# Reshaping a minibinder against a viral tail protein

The target is a tail protein from a viral metagenome.

Target sequence: MRNQIALELNTLGGDPTIYVPVNHPCRLVEVTTAIITAVTTNTTTLTFSDGTTTIGTVEIAVGAVGTIDNFVWAANVELNKTTPLKIVSSGTPGAGAVIMMLEFSEGHVA

Starting minibinder: MHFAESEESYRKRKEVFRRLVEKLQKRPLSQEEIKEAMIELAEEVGLKAKDTYLGPSPESGMLFEFSDIN

Structure prediction before any mutation:
Amino acid sequence: MRNQIALELNTLGGDPTIYVPVNHPCRLVEVTTAIITAVTTNTTTLTFSDGTTTIGTVEIAVGAVGTIDNFVWAANVELNKTTPLKIVSSGTPGAGAVIMMLEFSEGHVA
Amino acid sequence: MHFAESEESYRKRKEVFRRLVEKLQKRPLSQEEIKEAMIELAEEVGLKAKDTYLGPSPESGMLFEFSDIN
């Protein structure tokens, strides 16, 4: 069974770092992105991790509003209250914003 | 702890995102319009969307969490 949340990043040009807290064990399995403000100049790369181990990367190319991308990963990294999801944006696009659907599986392996 | 969602709730959340993308493919939406659209689209499929700013302003980003209205 999967849970989904949506995450909006409104200022990709600032190369933000975002922490998404989790309140029980889970694994990030899939990300779908949609551009909400056109990405200009440079591709934005979003690196998803637990702070130490990379889960996967998302690339949001220079593109128009409504452009969709989808990324699926092996879900090898467990997140929990002490290891929140870390998202690092890089690439310094001139402008851009994205909304993402983040899909998590339950991490009840413990 | 809100992760144990039904298969129906999973499908509804995907439908919300799909409908939002349809709107975006017709025209750009402002940050306020996206917030309003997420809330309205969730209600249309029988969900409640909670929005939380990721920082001191909406420019920092926004998190949307879904729950069943029932």
């Amino acid at each position: 069974m999967r849970n989904q949340i949506a995450l909006e990043l409104n200022t990709l040009g600032g190369d933000p770092t975002i922490y998404v807290p989790v309140n029980h064990p889970c694994r990030l399995v899939e990300v779908t992105t949609a551009i909400i403000t056109a990405v200009t100049t440079n591709t934005t790369t979003l690196t998803f991790s637990d702070g130490t181990t990379t889960i996967g990367t998302v690339e949001i190319a220079v593109g128009a509003v409504g452009t969709i991308d989808n990324f699926v990963w092996a879900a090898n990294v467990e997140l929990n209250k002490t290891t929140p999801l870390k998202i690092v944006s890089s690439g310094t696009p001139g402008a851009g914003a994205v909304i993402m659907m983040l899909e998590f599986s339950e991490g009840h392996v413990a | 702890m809100h992760f144990a969602e039904s298969e129906e709730s999973y499908r509804k959340r995907k439908e919300v995102f799909r409908r939002l993308v349809e709107k975006l493919q017709k025209r750009p939406l402002s940050q306020e319009e996206i917030k309003e659209a997420m809330i309205e689209l969730a209600e249309e499929v029988g969900l409640k969307a909670k929005d939380t700013y990721l920082g001191p302003s909406p420019e920092s980003g926004m998190l949307f969490e879904f729950s069943d209205i029932n």

Every structure and binding outcome here is predicted by computation, and none is measured.

## Helix 1 and strand 2

Round 1. Can the binder change p.Phe17Val be regarded as beneficial for engaging the target?

Prediction: No, it is highly detrimental. Phe17, on helix 1, rests against target Thr32, Ile99, Met100 and Met101, whereas valine reaches only Met101. Binder Leu20 and Val21 also lose their hydrophobic partners, suggesting that the ring helps seat this stretch of helix. Phe17 stays.

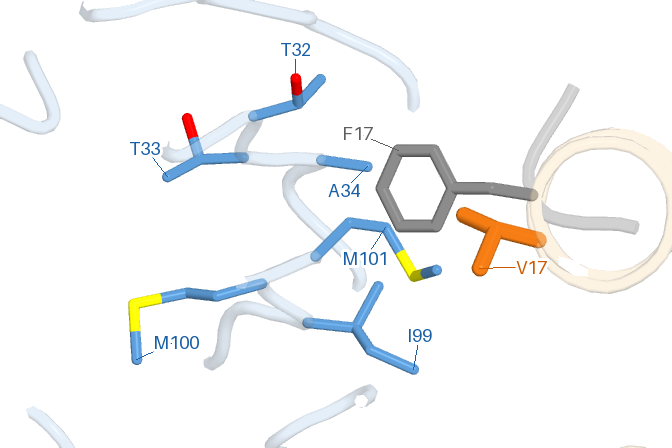
The p.Phe17Val change, old side chain in gray and new in orange, with target residues including Thr32, Ile99 and Met101 in blue. Dashes in these pictures mark polar contacts in a single prediction; the discussion ignores those that don't recur across predictions.

Round 2. What's the likely effect of p.Val21Phe with p.Leu63Ala?

Prediction: Likely a loss in binding. On helix 1, Phe21 keeps valine's contact with target Ile68 and adds Ala34. On strand 2, Ala63 gives up leucine's packing against target Ile5. The trimmed strand may cost more than the ring adds, but the two effects cannot be separated. Neither change is kept.

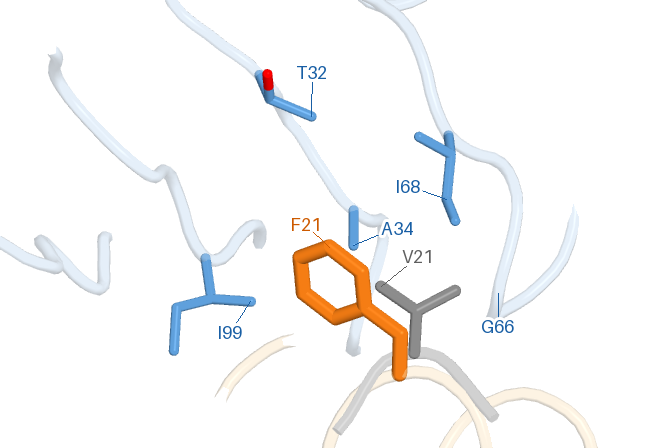
The p.Val21Phe change beside target Ala34 and Ile68.

Round 3. What does p.Arg13Gln do to binding?

Prediction: It strengthens binding. Like arginine, this helix 1 glutamine hydrogen-bonds to target Asn3 and lies against Gln4. It also bonds to the Gln4 backbone, while the backbone of binder Tyr10 gains its own bond to Gln4. A shorter, neutral side chain may help this end of the helix settle. Gln13 is carried forward.

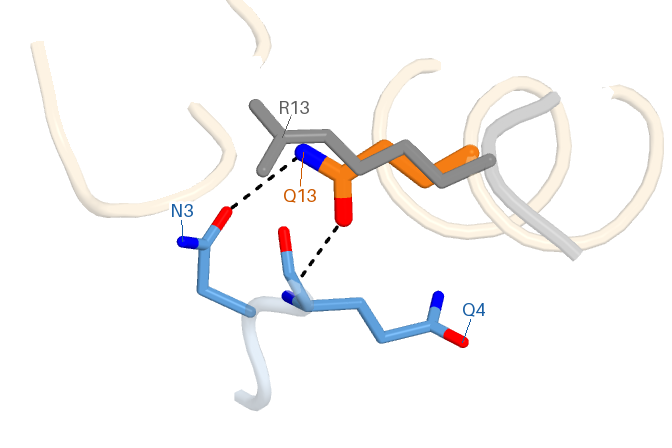
The p.Arg13Gln change beside target Asn3 and Gln4.

Round 4. After p.Glu59Leu and p.Phe66Gln, is the binder worse than the best design so far?

Prediction: Yes, it binds far worse. Beforehand, loop residue Glu59 only grazes target Asn10 and Thr11, while Phe66 on strand 2 meets target Ile5 and Met101. A polar amide may suit that greasy patch poorly, but the variant cannot be placed reliably enough to tell. Both changes are dropped.

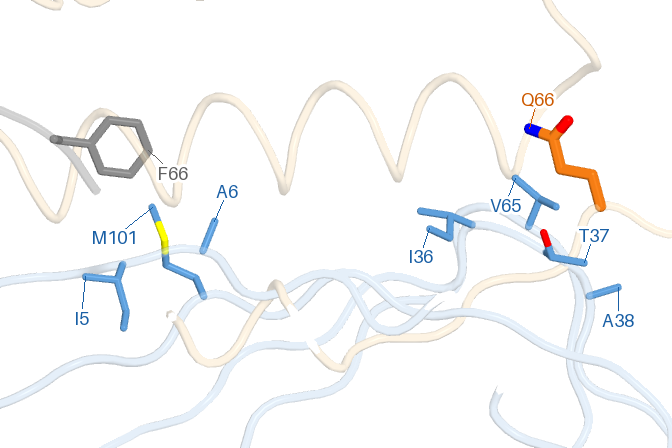
The p.Phe66Gln change, laid onto the earlier design's pose, near target Ile5, Ala6 and Met101.

## Both helices and the N-terminal loop

Round 5. Do p.Ile34Lys and p.Met62Tyr undermine what the best design so far does well?

Prediction: Yes, severely. On helix 2, Lys34 trades isoleucine's contact with target Ile36 for a salt bridge to Glu8 and a hydrogen bond to Asn10. On strand 2, Tyr62 retains the backbone pairing with target Glu8 but loses methionine's packing there. The new polar links apparently cannot replace the lost packing, and both changes are discarded.

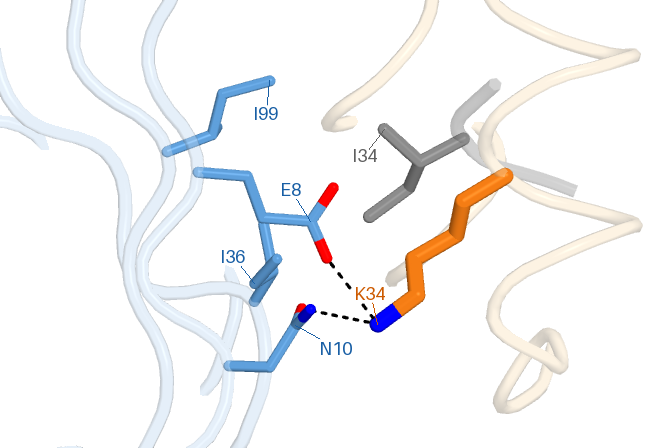
The p.Ile34Lys change among target Glu8, Asn10 and Ile36.

Round 6. Suppose p.Phe3Trp and p.Phe17Leu were present. Would this be a poorer binder?

Prediction: Yes, a much poorer one. In the N-terminal loop, Trp3 adds target Arg2, Phe104 and Ser105 to its neighbors but leaves Glu106. Leu17 holds target Thr32 and Met101 but loses Ile99. Broader loop contact may not make up for a looser helix 1. Neither change survives.

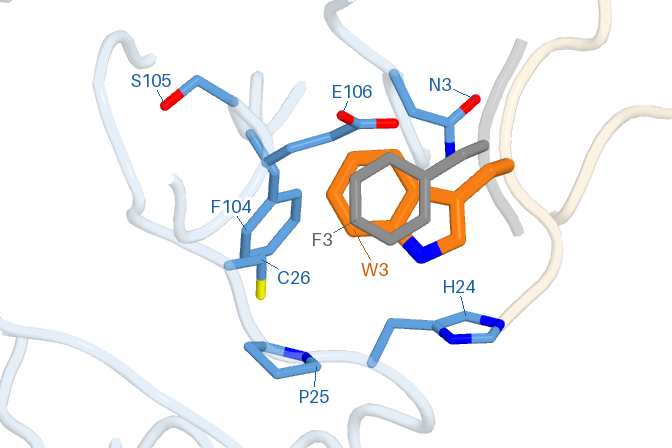
The p.Phe3Trp change near target His24, Cys26 and Phe104.

Round 7. Can p.Lys14Tyr with p.Ile34Phe be considered beneficial for binding?

Prediction: No, the pair is very detrimental. Tyrosine removes the charge behind helix 1's salt bridge to target Glu103, and phenylalanine adds bulk where Ile34 meets target Ile36. Either could be responsible, since no dependable bound structure emerges. Lys14 and Ile34 remain.

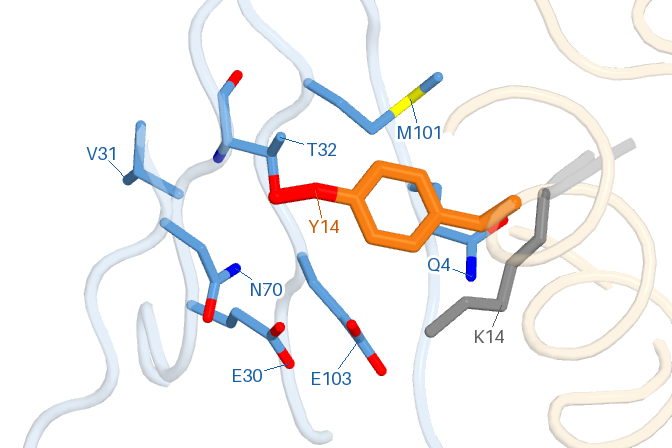
The p.Lys14Tyr change near target Glu30 and Glu103.

Round 8. What's the likely effect of p.Phe3Tyr plus p.Gln31Arg?

Prediction: Likely a gain in binding. Tyr3 keeps a ring against target His24, Cys26 and Glu106, and its hydroxyl allows hydrogen bonds to the backbone of target Pro25 and Gly107. On helix 2, Arg31 preserves glutamine's contact with target Asn10 and adds a salt bridge to Glu8. Each adds polar bonding while retaining most of its packing, so either may contribute. Both are carried forward.

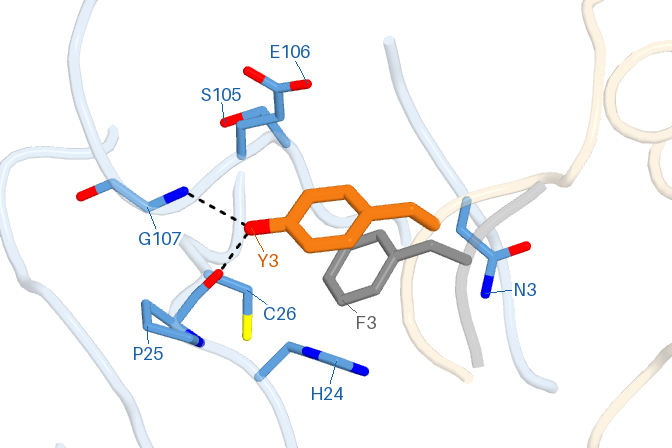
The p.Phe3Tyr change beside target His24, Pro25 and Gly107.

Round 9. What does p.Gln25Arg do to binding?

Prediction: Nothing notable; binding holds steady. Both side chains hydrogen-bond from helix 1 to the backbone of target Gly66, although arginine loses the accompanying packing. Either hydrogen-bond donor seems adequate here, and Gln25 stays.

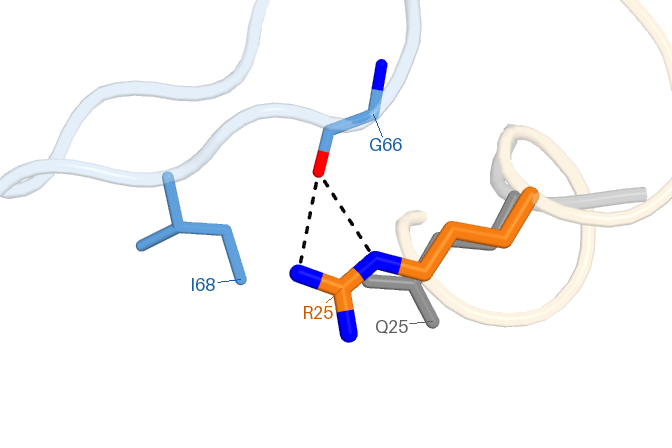
The p.Gln25Arg change beside target Gly66 and Ile68.

Round 10. With p.Phe17Ile and p.Ile34Trp, is the binder worse than the best design so far?

Prediction: Yes, it binds much worse. Phe17 at this point spans target Thr32, Ala34, Ile99 and Met101, and binder Ile34 touches target Ile36. Isoleucine may underfill the first site and tryptophan crowd the second, though the variant's placement is too uncertain to show this. Both are set aside.

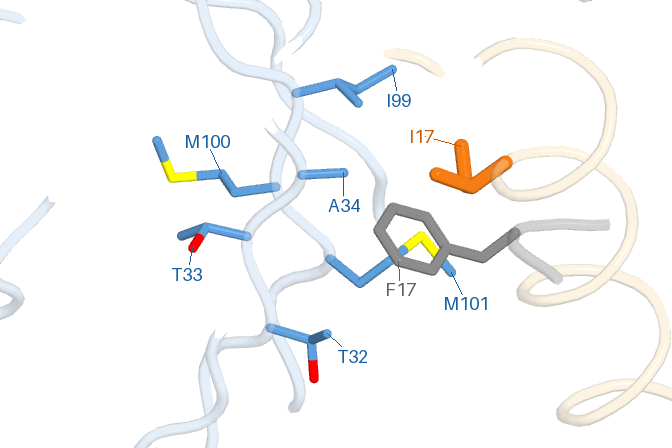
The p.Phe17Ile change facing target Thr32, Ala34, Ile99 and Met101.

Round 11. Do p.Phe17Asp and p.Phe64Leu undermine the best design so far?

Prediction: Yes, by a wide margin. Aspartate puts a charge where Phe17 covers a largely nonpolar surface, which is probably costly. Leucine replaces the strand 2 ring lying against target Ala6, where the two backbones also pair. Without a trustworthy model of the complex, the cause stays open. Neither change is adopted.

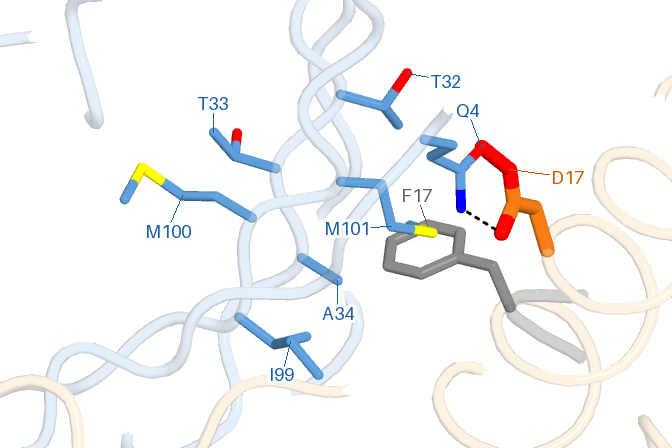
The p.Phe17Asp change near target Thr32, Ile99 and Met101.

Round 12. Suppose p.Phe17Lys were present. Would the design become a poorer binder?

Prediction: Yes, a poorer one. Lysine still touches target Thr32 and Met101, and adds a hydrogen bond to Thr32 and a salt bridge to Glu103. However, it abandons target Ala34 and Ile99. Polar bonds seem to repay only part of what the ring provides, so Phe17 is retained.

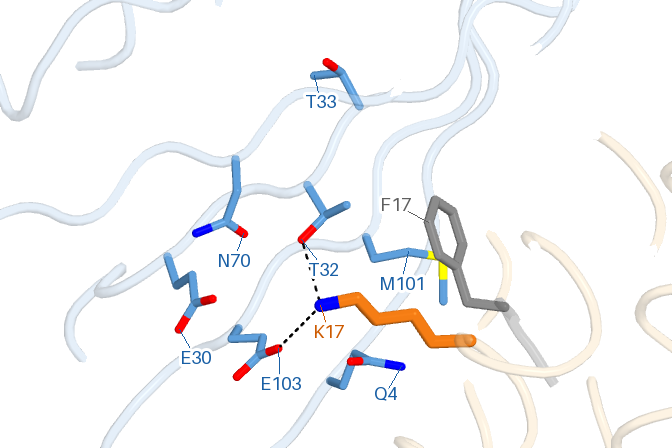
The p.Phe17Lys change among target Thr32, Met101 and Glu103.

## The loops and the face of helix 1

Round 13. Can p.Ala4Phe with p.Glu59Asn be regarded as beneficial?

Prediction: Yes, the pair is beneficial. Ala4 contacts only target Asn3, but Phe4 nestles among target Met1 to Asn3, His24, Cys26 and Phe104 to Glu106. It partly takes over from binder Tyr3, which lets go of target Pro25 and Glu106.

In the other loop, Asn59 adds a hydrogen bond to glutamate's contact with target Thr11 and reaches Gly14, while binder Ser60 bonds to target Asp15. Better filling by the ring could explain the gain, as could removing a negative charge near Asp15. Both changes are carried forward.

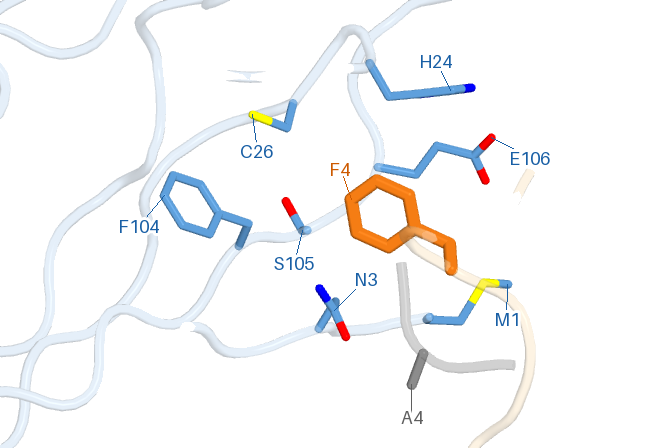
The p.Ala4Phe change among target Asn3, His24, Cys26 and Phe104.

Round 14. What's the likely effect of p.Phe17Met and p.Leu54Phe?

Prediction: Likely a large loss in binding. Met17 shifts from target Thr32 and Ala34 toward Ile99 and Met100. Loop residue Phe54 presses on target Leu7 and Ile18, which leucine only brushes. Farther away, binder Phe4 loses target His24 and Cys26, so the binder's overall seating may be disturbed. Both changes are dropped.

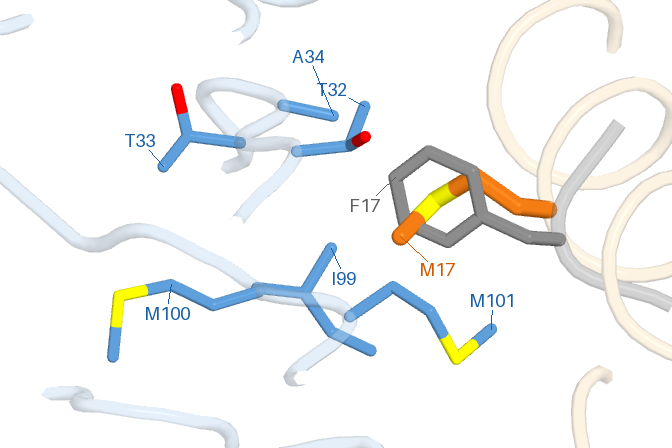
The p.Phe17Met change facing target Thr32, Ala34 and Met100.

Round 15. What do p.Tyr10Trp and p.Glu65Tyr do to binding?

Prediction: They weaken it. On helix 1, Trp10 reproduces tyrosine's contacts with target Arg2, Gln4 and Glu103. On strand 2, Glu65 skims target Ile5 and Asn23, and Tyr65 finds no lasting partner. These local contacts don't explain the loss, although binder Phe4 again slips from target His24 and Cys26. Neither change is kept.

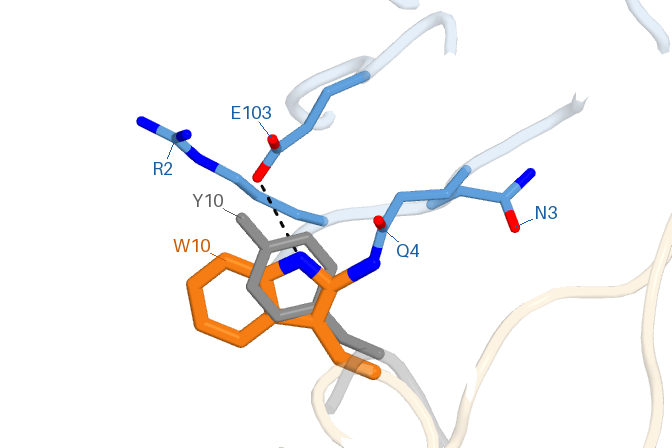
The p.Tyr10Trp change beside target Arg2, Gln4 and Glu103.

Round 16. After p.Tyr10Arg and p.Phe66Ala, is the binder worse than the best design so far?

Prediction: Yes, it binds far worse. Arginine replaces a well-connected ring with a positive charge next to target Arg2. Phe66 has only glancing target contacts by now, but may support the binder's own fold. Both explanations are tentative, as no convincing bound arrangement is found. Tyr10 and Phe66 stay.

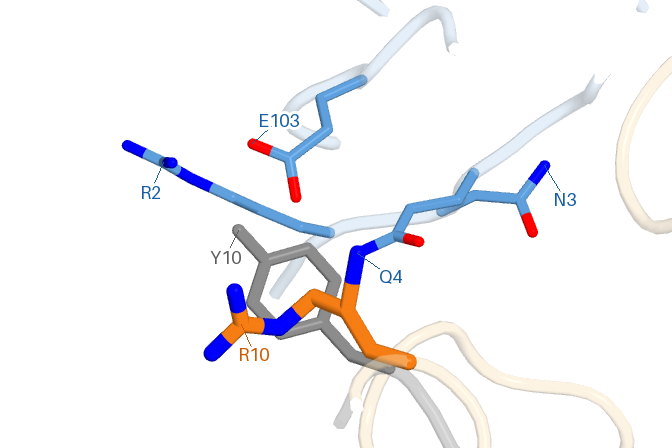
The p.Tyr10Arg change near target Arg2, Gln4 and Glu103.

Round 17. Do p.Gln13Arg and p.Phe17Tyr undermine what the best design so far does well?

Prediction: Yes, badly. Arg13 matches glutamine's contacts, but the bond from binder Tyr10's backbone to target Gln4 disappears. Tyr17 hydrogen-bonds to the backbone of target Thr32, Ala34 and Ile99, yet no longer packs against Ala34. Burying its hydroxyl may be costly, but the pair also reverses round 3, so tyrosine cannot be singled out. Neither change is adopted.

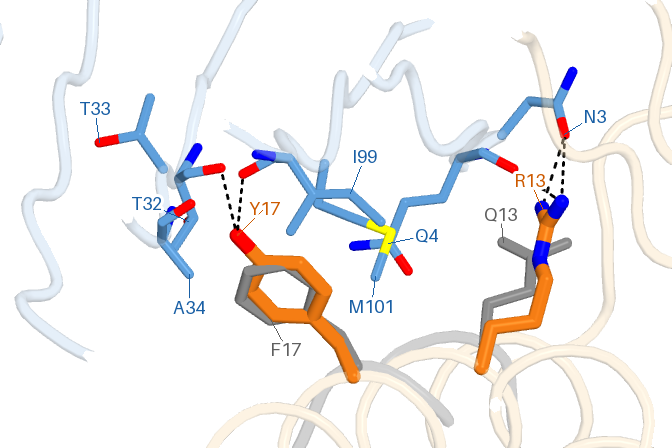
The p.Phe17Tyr and p.Gln13Arg changes with target Asn3, Gln4, Thr32, Ala34 and Ile99.

## The interface as a whole

The best design overall comes from round 13 and carries p.Phe3Tyr, p.Ala4Phe, p.Arg13Gln, p.Gln31Arg and p.Glu59Asn. It is predicted to bind far better than the starting design, with a confidently modelled interface.

Final sequence: MHYFESEESYRKQKEVFRRLVEKLQKRPLSREEIKEAMIELAEEVGLKAKDTYLGPSPNSGMLFEFSDIN

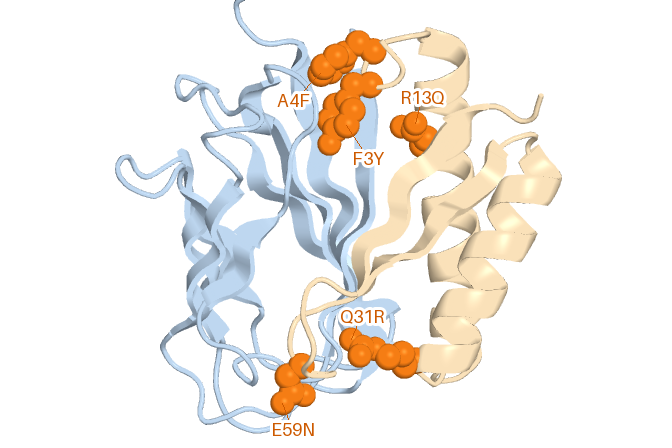
The final complex, target in pale blue and binder in pale orange, with side chains that differ from the start as orange spheres.

The predictions favor a hydrophobic center built on binder Phe17, lying across target Thr32, Ala34 and Met101. Around it, binder Leu20, Val21, Leu24, Ile34 and Met38 cover target Ile36, Val65, Ile68 and Ile99. Binder Met62 and Phe64 pair backbone to backbone with target Glu8 and Ala6, while binder Leu63 supplies nonpolar packing between them.

At the edges, the favored binder has aromatic rings at positions 3, 4 and 10, neutral amides at 13 and 59, and positive charges at 14 and 31 facing target Glu103 and Glu8. Among these, only Gln13 is tested alone. Position 25 accepts glutamine or arginine.

Above all, the predictions discourage replacing Phe17: valine and lysine each do worse alone, and every other replacement does worse within a pair. With less certainty, they also disfavor charge or bulk at binder position 34 and removing the ring at 66. They favor new polar bonds that come on top of the central hydrophobic packing and leave it in place.